# Nanobody design against a LysR family protein from Microbacterium

## The starting interface

The starting design was a 113-residue nanobody (VHH) facing a regulatory helix-turn-helix LysR family protein from Microbacterium, possibly just one of its domains. No binding was measured; all structures and outcomes here came from structure prediction.

Target: MVDLGVLKTFIAVIDTGSVVAAARERGYSPAAVSRQMAWLQRRLDVRFFEPAGRSIRPTTDALEFALRARELVDEVDRFERYSRRFSAARDRA

Starting design: QVQLVESGGGLVQPGRSLRLSCAASGYISGIPLTAWYRQAPGKQRELVASIWGNGDIVYADSVKGRFTISRDNGKNTVYLQMNSLKPEDTAVYYCNVQSGLYWGQGTQVTVSS

Here is the predicted structure of the unmutated complex.
């Protein structure tokens, strides 16, 4: 099962173009980010990143996947807000 | 909040060129991933070209050699130079910043005889 935290880290890598910058944003070490990206690619059997000199470059699959991943993350956030309202409404009873 | 404004679209004959601009306003930390997508009627939105903060560029196979993405230092603007336009390039072109987070309203490109 794909982990929501790993998806958020993936989005951060894609958006910043940097494992180091994504690590800073997510509160992980660069090594932890790299492990999450390796796990995700292995889990899905899809290549998201290619070497590009001393850096990395996203594949077209990575850019497509990131769009859908952001939709999911946003929907989870919306559901969490609904859940808090659901609970709050019942506490008043 | 980031606002994106696309410009440069229009109606042109096959073989001609257009240059699209995507001007960003508002605060964005760092130099963000910026991409051009396009959507033709009845089709799914597809990637055209992207430029990462580090300057690395990706093109869709269908536009390689004809389209060039570039970034203007200090103007918060990304360009798409479209040469040798074909009828198949007809679509609404959208600018995206940060993997679907911010979208422009789109600019129409029509290539027709």
């Amino acid at each position: 099962m794909v982990d929501l935290g790993v998806l958020k880290t993936f989005i951060a890598v894609i958006d910043t173009g940097s494992v180091v910058a994504a690590a800073r944003e997510r509160g992980y070490s660069p090594a932890a980010v790299s492990r999450q990206m390796a796990w995700l690619q292995r889990r899905l059997d899809v290549r998201f990143f290619e070497p590009a000199g001393r850096s990395i470059r996203p594949t077209t699959d990575a850019l497509e996947f990131a769009l859908r991943a952001r939709e999911l993350v946003d929907e989870v956030d919306r559901f969490e807000r609904y859940s808090r309202r659901f609970s709050a409404a019942r506490d008043r009873a | 909040q980031v606002q994106l404004v696309e410009s440069g679209g229009g109606l042109v004959q096959p073989g001609r060129s257009l240059r699209l601009s995507c001007a960003a306003s508002g605060y964005i930390s760092g130099i963000p991933l910026t991409a051009w997508y396009r959507q033709a009627p009845g089709k799914q939105r597809e990637l055209v070209a992207s430029i990462w903060g580090n300057g690395d560029i990706v093109y869709a196979d269908s536009v390689k050699g004809r389209f060039t993405i570039s970034r203007d230092n200090g103007k918060n603007t990304v360009y798409l130079q479209m040469n040798s336009l074909k009828p198949e390039d007809t679509a609404v072109y959208y600018c995206n910043v940060q993997s679907g987070l911010y979208w422009g309203q789109g600019t129409q490109v029509t290539v027709s005889s």

Numbering is sequential along each chain rather than an antibody scheme, and residues belong to the binder unless marked as the target's.

In CDR1, L33 lay against target I14, D15 and L63. In CDR2, W52 spread from target I14 and G17 to the strand carrying R57 and P58. CDR3 met target D15 and R70, while framework Y37 and L47 rested on the target helix bearing T60, L63 and L67. Each variant was built on the working design, the best so far, and compared with it.

## CDR3 and its surroundings

The first variant combined S99N and G100T. S99 had hydrogen-bonded to target D15 and R70, while G100 only grazed target L67 and R70. Computed binding went down, and no reliable pose emerged. Serine's small hydroxyl group may suit the aspartate better than a longer amide does.

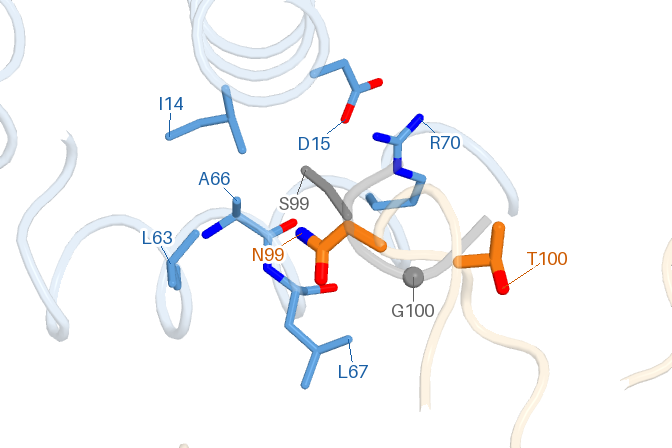
S99N and G100T near target D15, L67 and R70, with old side chains gray, new ones orange and target residues blue. In every panel, a dashed line is a polar contact in that particular model; the text counts only contacts that most of the models share.

S99R came with L101I, replacing the same serine and a leucine that leaned on target R70. The pair was predicted to weaken binding. Its placement was uncertain, so there was no sign that arginine could pair with target D15.

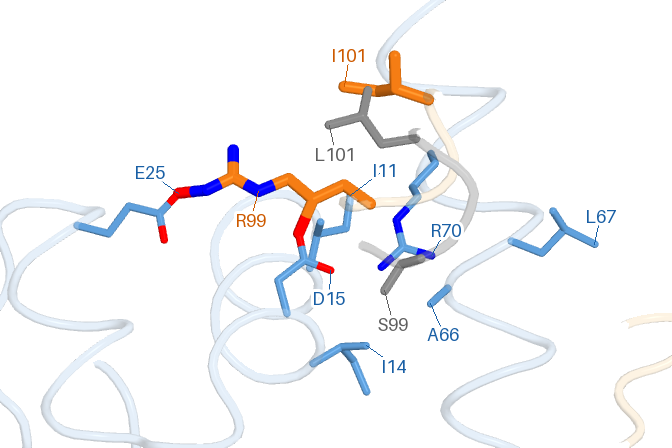
S99R and L101I near target D15, E25 and R70.

S99D and L101Y altered those two contacts again. This was a poorer predicted binder, with no dependable pose. An aspartate next to target D15 could be repelled, though the tyrosine may also have contributed.

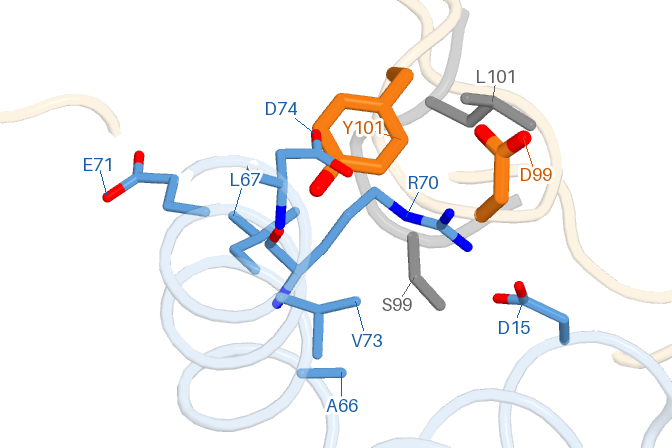
S99D and L101Y, overlaid on the earlier pose, near target D15 and R70.

S50N changed a CDR2 residue that brushed target L63, and L101V shortened the side chain against target R70. The variant was expected to be a weaker binder and could not be placed reliably. Valine may reach the arginine's aliphatic stem less easily.

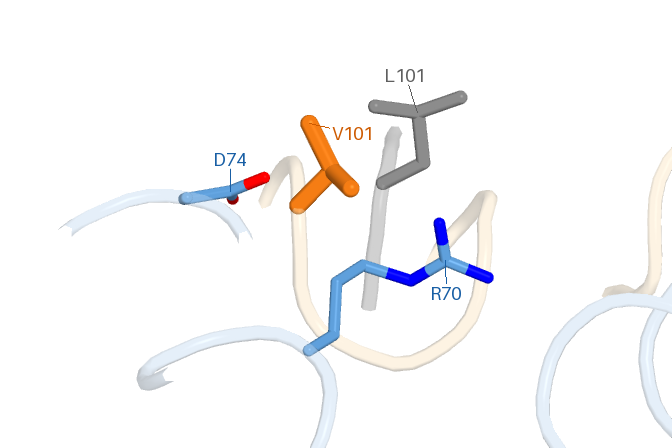
L101V near target R70 and D74.

## CDR2 and CDR3 at the interface margins

D56P and G100P replaced an aspartate hydrogen-bonded to target S55 and the glycine near target L67 and R70. They were predicted to diminish binding, and the pose became doubtful. Proline restricts the backbone and could have distorted either loop.

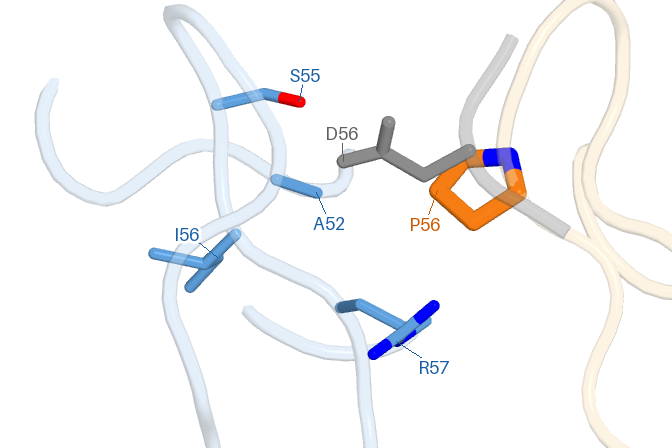
D56P near target S55 and R57.

I57L and N96R changed residues in marginal contact with target R57 and L67, respectively. Computed binding fell. With no trustworthy pose, the contacts offered no explanation.

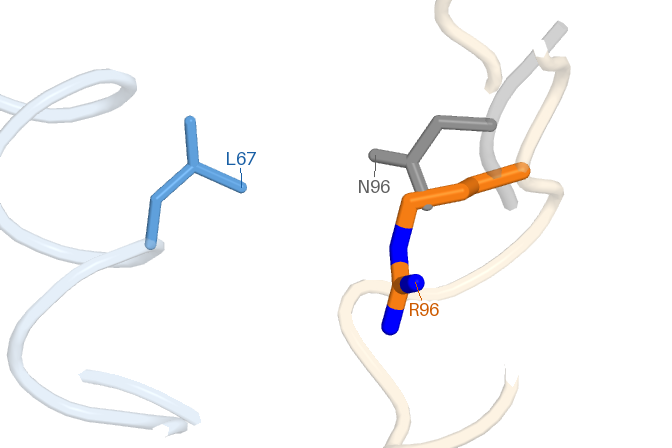
N96R near target L67.

S50T and G100D revisited the light contacts with target L63, L67 and R70. The result was a poorer predicted binder of uncertain orientation. As with threonine and proline, losing glycine's flexibility at 100 may have mattered.

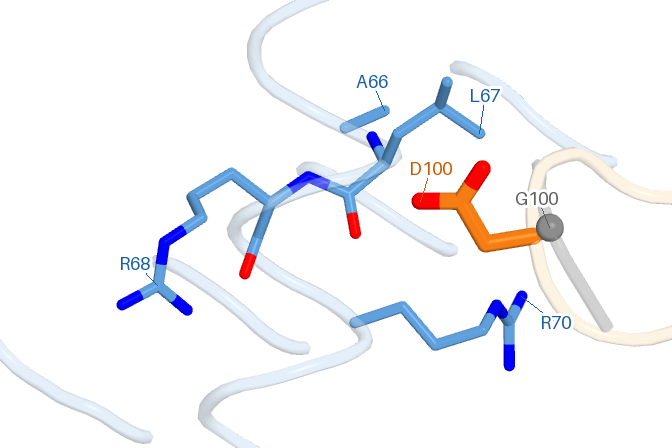
G100D, overlaid on the earlier pose, near target L67 and R70.

## The target's D15 region and neighboring strand

P32K replaced a CDR1 proline that skimmed target D15, and W52L shrank the tryptophan spanning target I14, G17 and the strand. Together they were predicted to boost binding greatly, giving a new working design. K32 lay along target D15 and T16 and formed a salt bridge with target E25, while L52 kept target G17 and P58. G53 and N54 gained hydrogen bonds to the target backbone from D15 to G17, although Q98 lost its bond to target R70. Lysine suits this acidic patch, and the smaller leucine probably let CDR2 settle against the backbone.

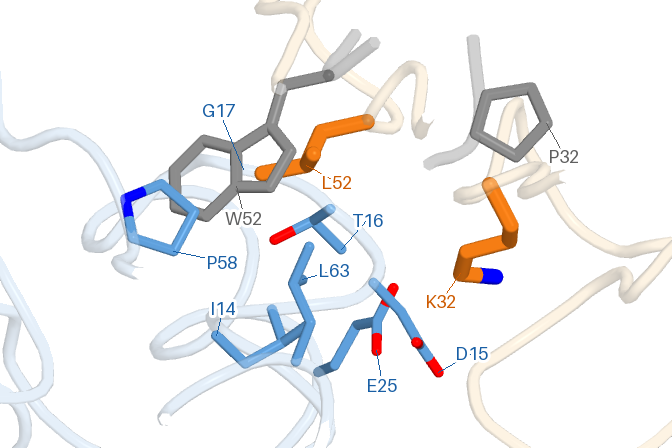
W52L and P32K near target D15, T16, G17, E25 and P58.

V58F and Q98N came next; V58 now touched target L63, and Q98 lay against target D15. Computed binding went up, and both changes were kept. F58 covered target R57, P58 and L63, and N98 made a backbone hydrogen bond to target R70. S99 lost its own bond to that arginine, and L47 left target L63. Broader nonpolar coverage at 58 may have helped, but the two changes were not separated.

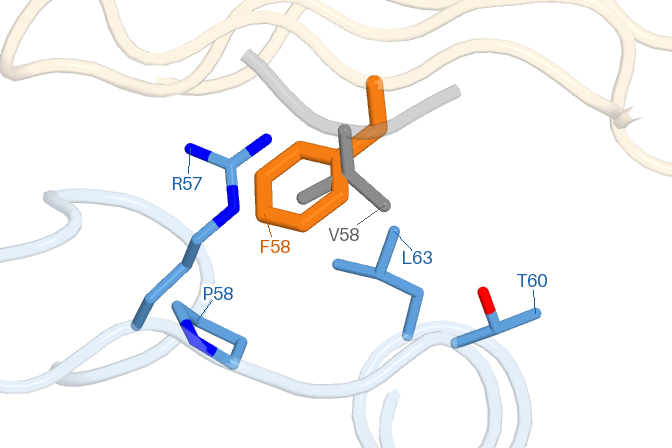
V58F near target R57, P58 and L63.

L52W restored tryptophan where leucine met target G17 and P58, and I57V changed a residue whose backbone bonded to target R57. Predicted binding stayed about the same, so neither was adopted. W52 bonded to the backbone of target I14 and touched target P58 and L63, while L47 and F58 gained packing. The hydrogen bonds from G53, N54 and position 57 disappeared. Gains and losses apparently balanced.

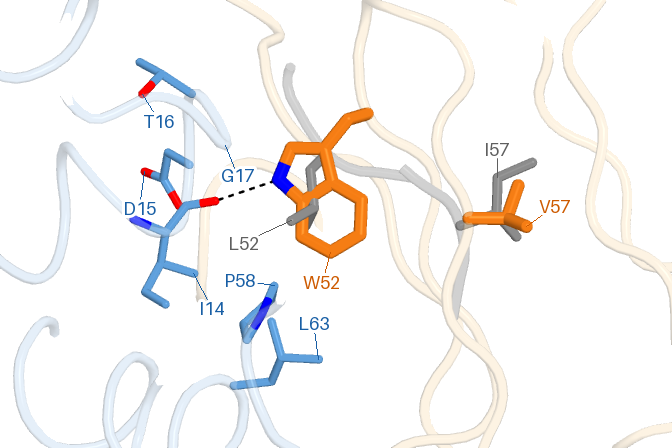
L52W and I57V near target I14, G17, P58 and L63.

## CDR3 and the CDR2 turn

S99G and L101N removed the serine's side chain, at a position touching target D15 and A66, and the leucine against target R70. The variant was expected to be a much weaker binder, and no convincing pose was found. Glycine has no hydroxyl to offer the aspartate, and asparagine supplies little nonpolar surface.

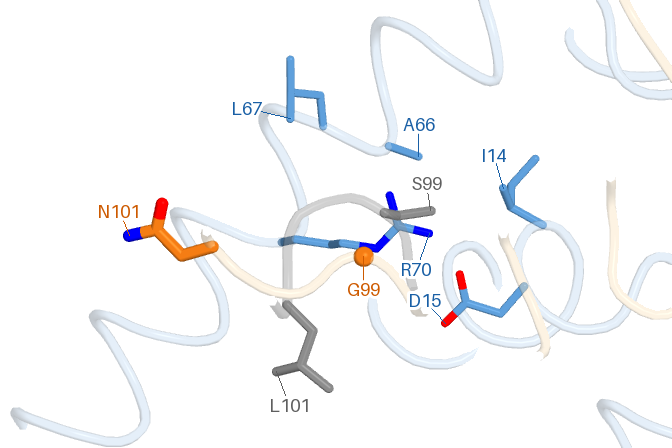
S99G and L101N near target D15, A66 and R70.

L52I and G53R changed the leucine on target G17 and P58 and the glycine bonded to the backbone of target D15. Computed binding dropped sharply. I52 only skirted target I14 through G17, R53 found no steady partner, and N54 lost its hold on target T16 and G17. Branching near the backbone at 52, or bulk at 53, may have displaced the turn.

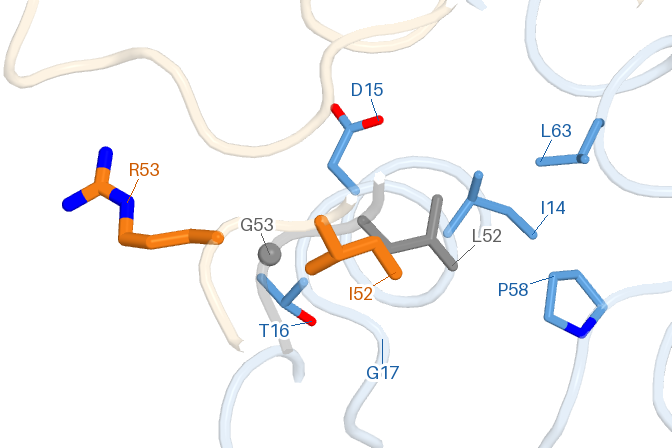
L52I and G53R near target D15, T16, G17 and P58.

F58N replaced the ring on target R57, P58 and L63, while S99G again removed the hydroxyl beside target D15. This was a far poorer predicted binder, lacking a credible pose. Losing either the nonpolar cover or the hydrogen bond could account for it.

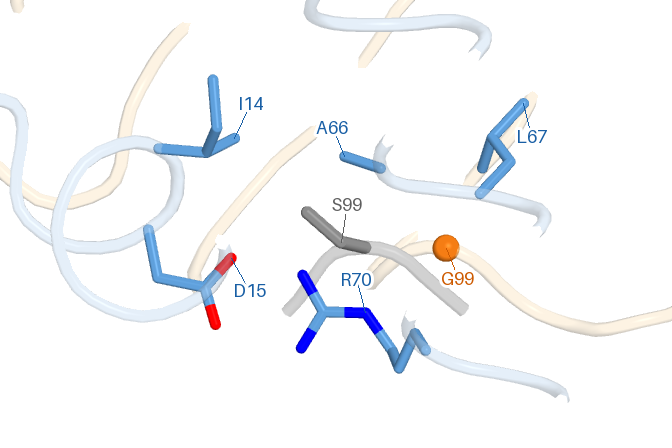
S99G near target D15, A66 and R70.

## CDR2 along the target strand and loop

I57V was paired with F58I. I57 had bonded through its backbone to target R57, and F58 had covered target R57, P58 and L63. The pair was predicted to strengthen binding and entered the working design. V57 retained the backbone bond, I58 touched target R57 and L63, and L47 regained target T60 and L63. Isoleucine may have preserved the nonpolar contact while leaving room for the framework.

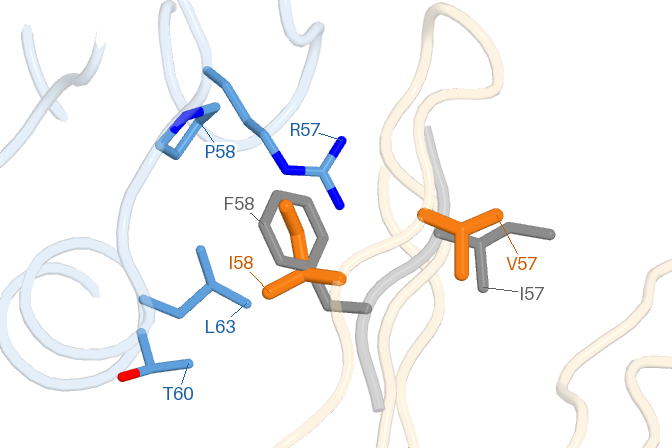
F58I and I57V near target R57, P58, T60 and L63.

I28T changed a CDR1 residue with no lasting target contact, and L52Y replaced the leucine on target G17 and P58. Computed binding declined. T28 stayed clear of the target, while Y52 lay across target I14 through G17 and bonded to the backbone of I14. S99 regained its bond to target R70, but G53 and N54 lost their backbone partners. Like tryptophan, tyrosine seemed to hold the turn away, perhaps with less compensation.

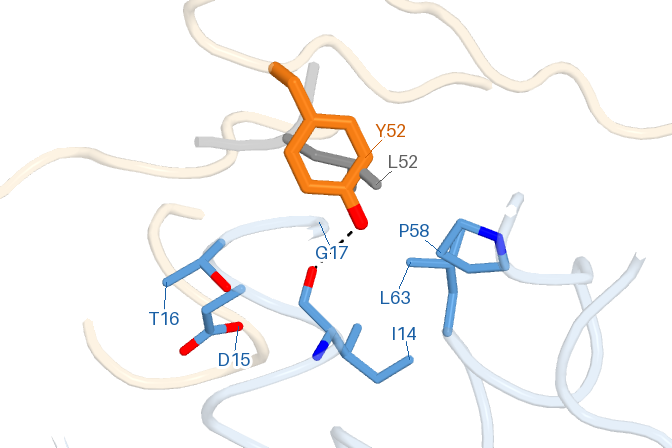
L52Y near target I14, D15, T16 and G17.

G53L and L101E replaced the glycine bonded to target D15 and the leucine on target R70. They were predicted to diminish binding severely. L53 kept the backbone bond and touched target T16, and E101 lay against target R70 without forming a salt bridge. L52 lost target G17, and N98 lost target D15. Crowding in the turn or a charge in place of leucine could be responsible, though these modest shifts did not fully explain the drop.

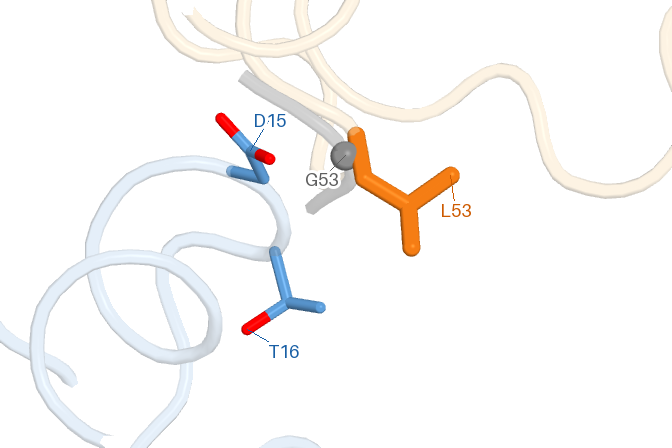
G53L near target D15 and T16.

## What the target wants from a binder

The best design carried P32K, W52L, I57V, V58I and Q98N. It had a confidently modelled interface and was expected to be a much stronger binder than the start.

Final design: QVQLVESGGGLVQPGRSLRLSCAASGYISGIKLTAWYRQAPGKQRELVASILGNGDVIYADSVKGRFTISRDNGKNTVYLQMNSLKPEDTAVYYCNVNSGLYWGQGTQVTVSS

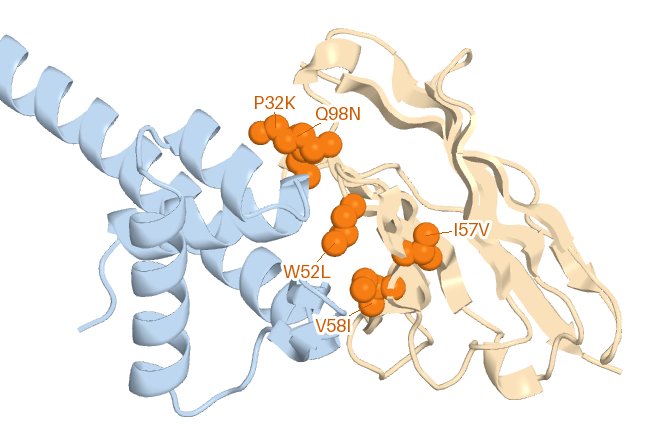
The final complex, with the target pale blue, the binder pale orange and side chains differing from the start as orange spheres.

Changes always came in pairs, so preferences at single positions remain inferences. The predictions favored lysine at 32, reaching target E25, and a compact L52 and G53 turn that let G53 and N54 bond to the target backbone from D15 to G17. They also favored nonpolar side chains: L33 on target I14, I58 and L47 on target L63, and Y37 and W103 on target L67. V57 held target R57 through its backbone. In CDR3, the preferred arrangement was S99 bonding to target D15, with N98 and L101 at target R70.

The predictions argued against replacing S99, G100 or L101, adding a side chain at 53, or making 58 polar. Aromatic rings at 52 made contacts of their own, but came with the loss of the turn's hydrogen bonds to the target backbone.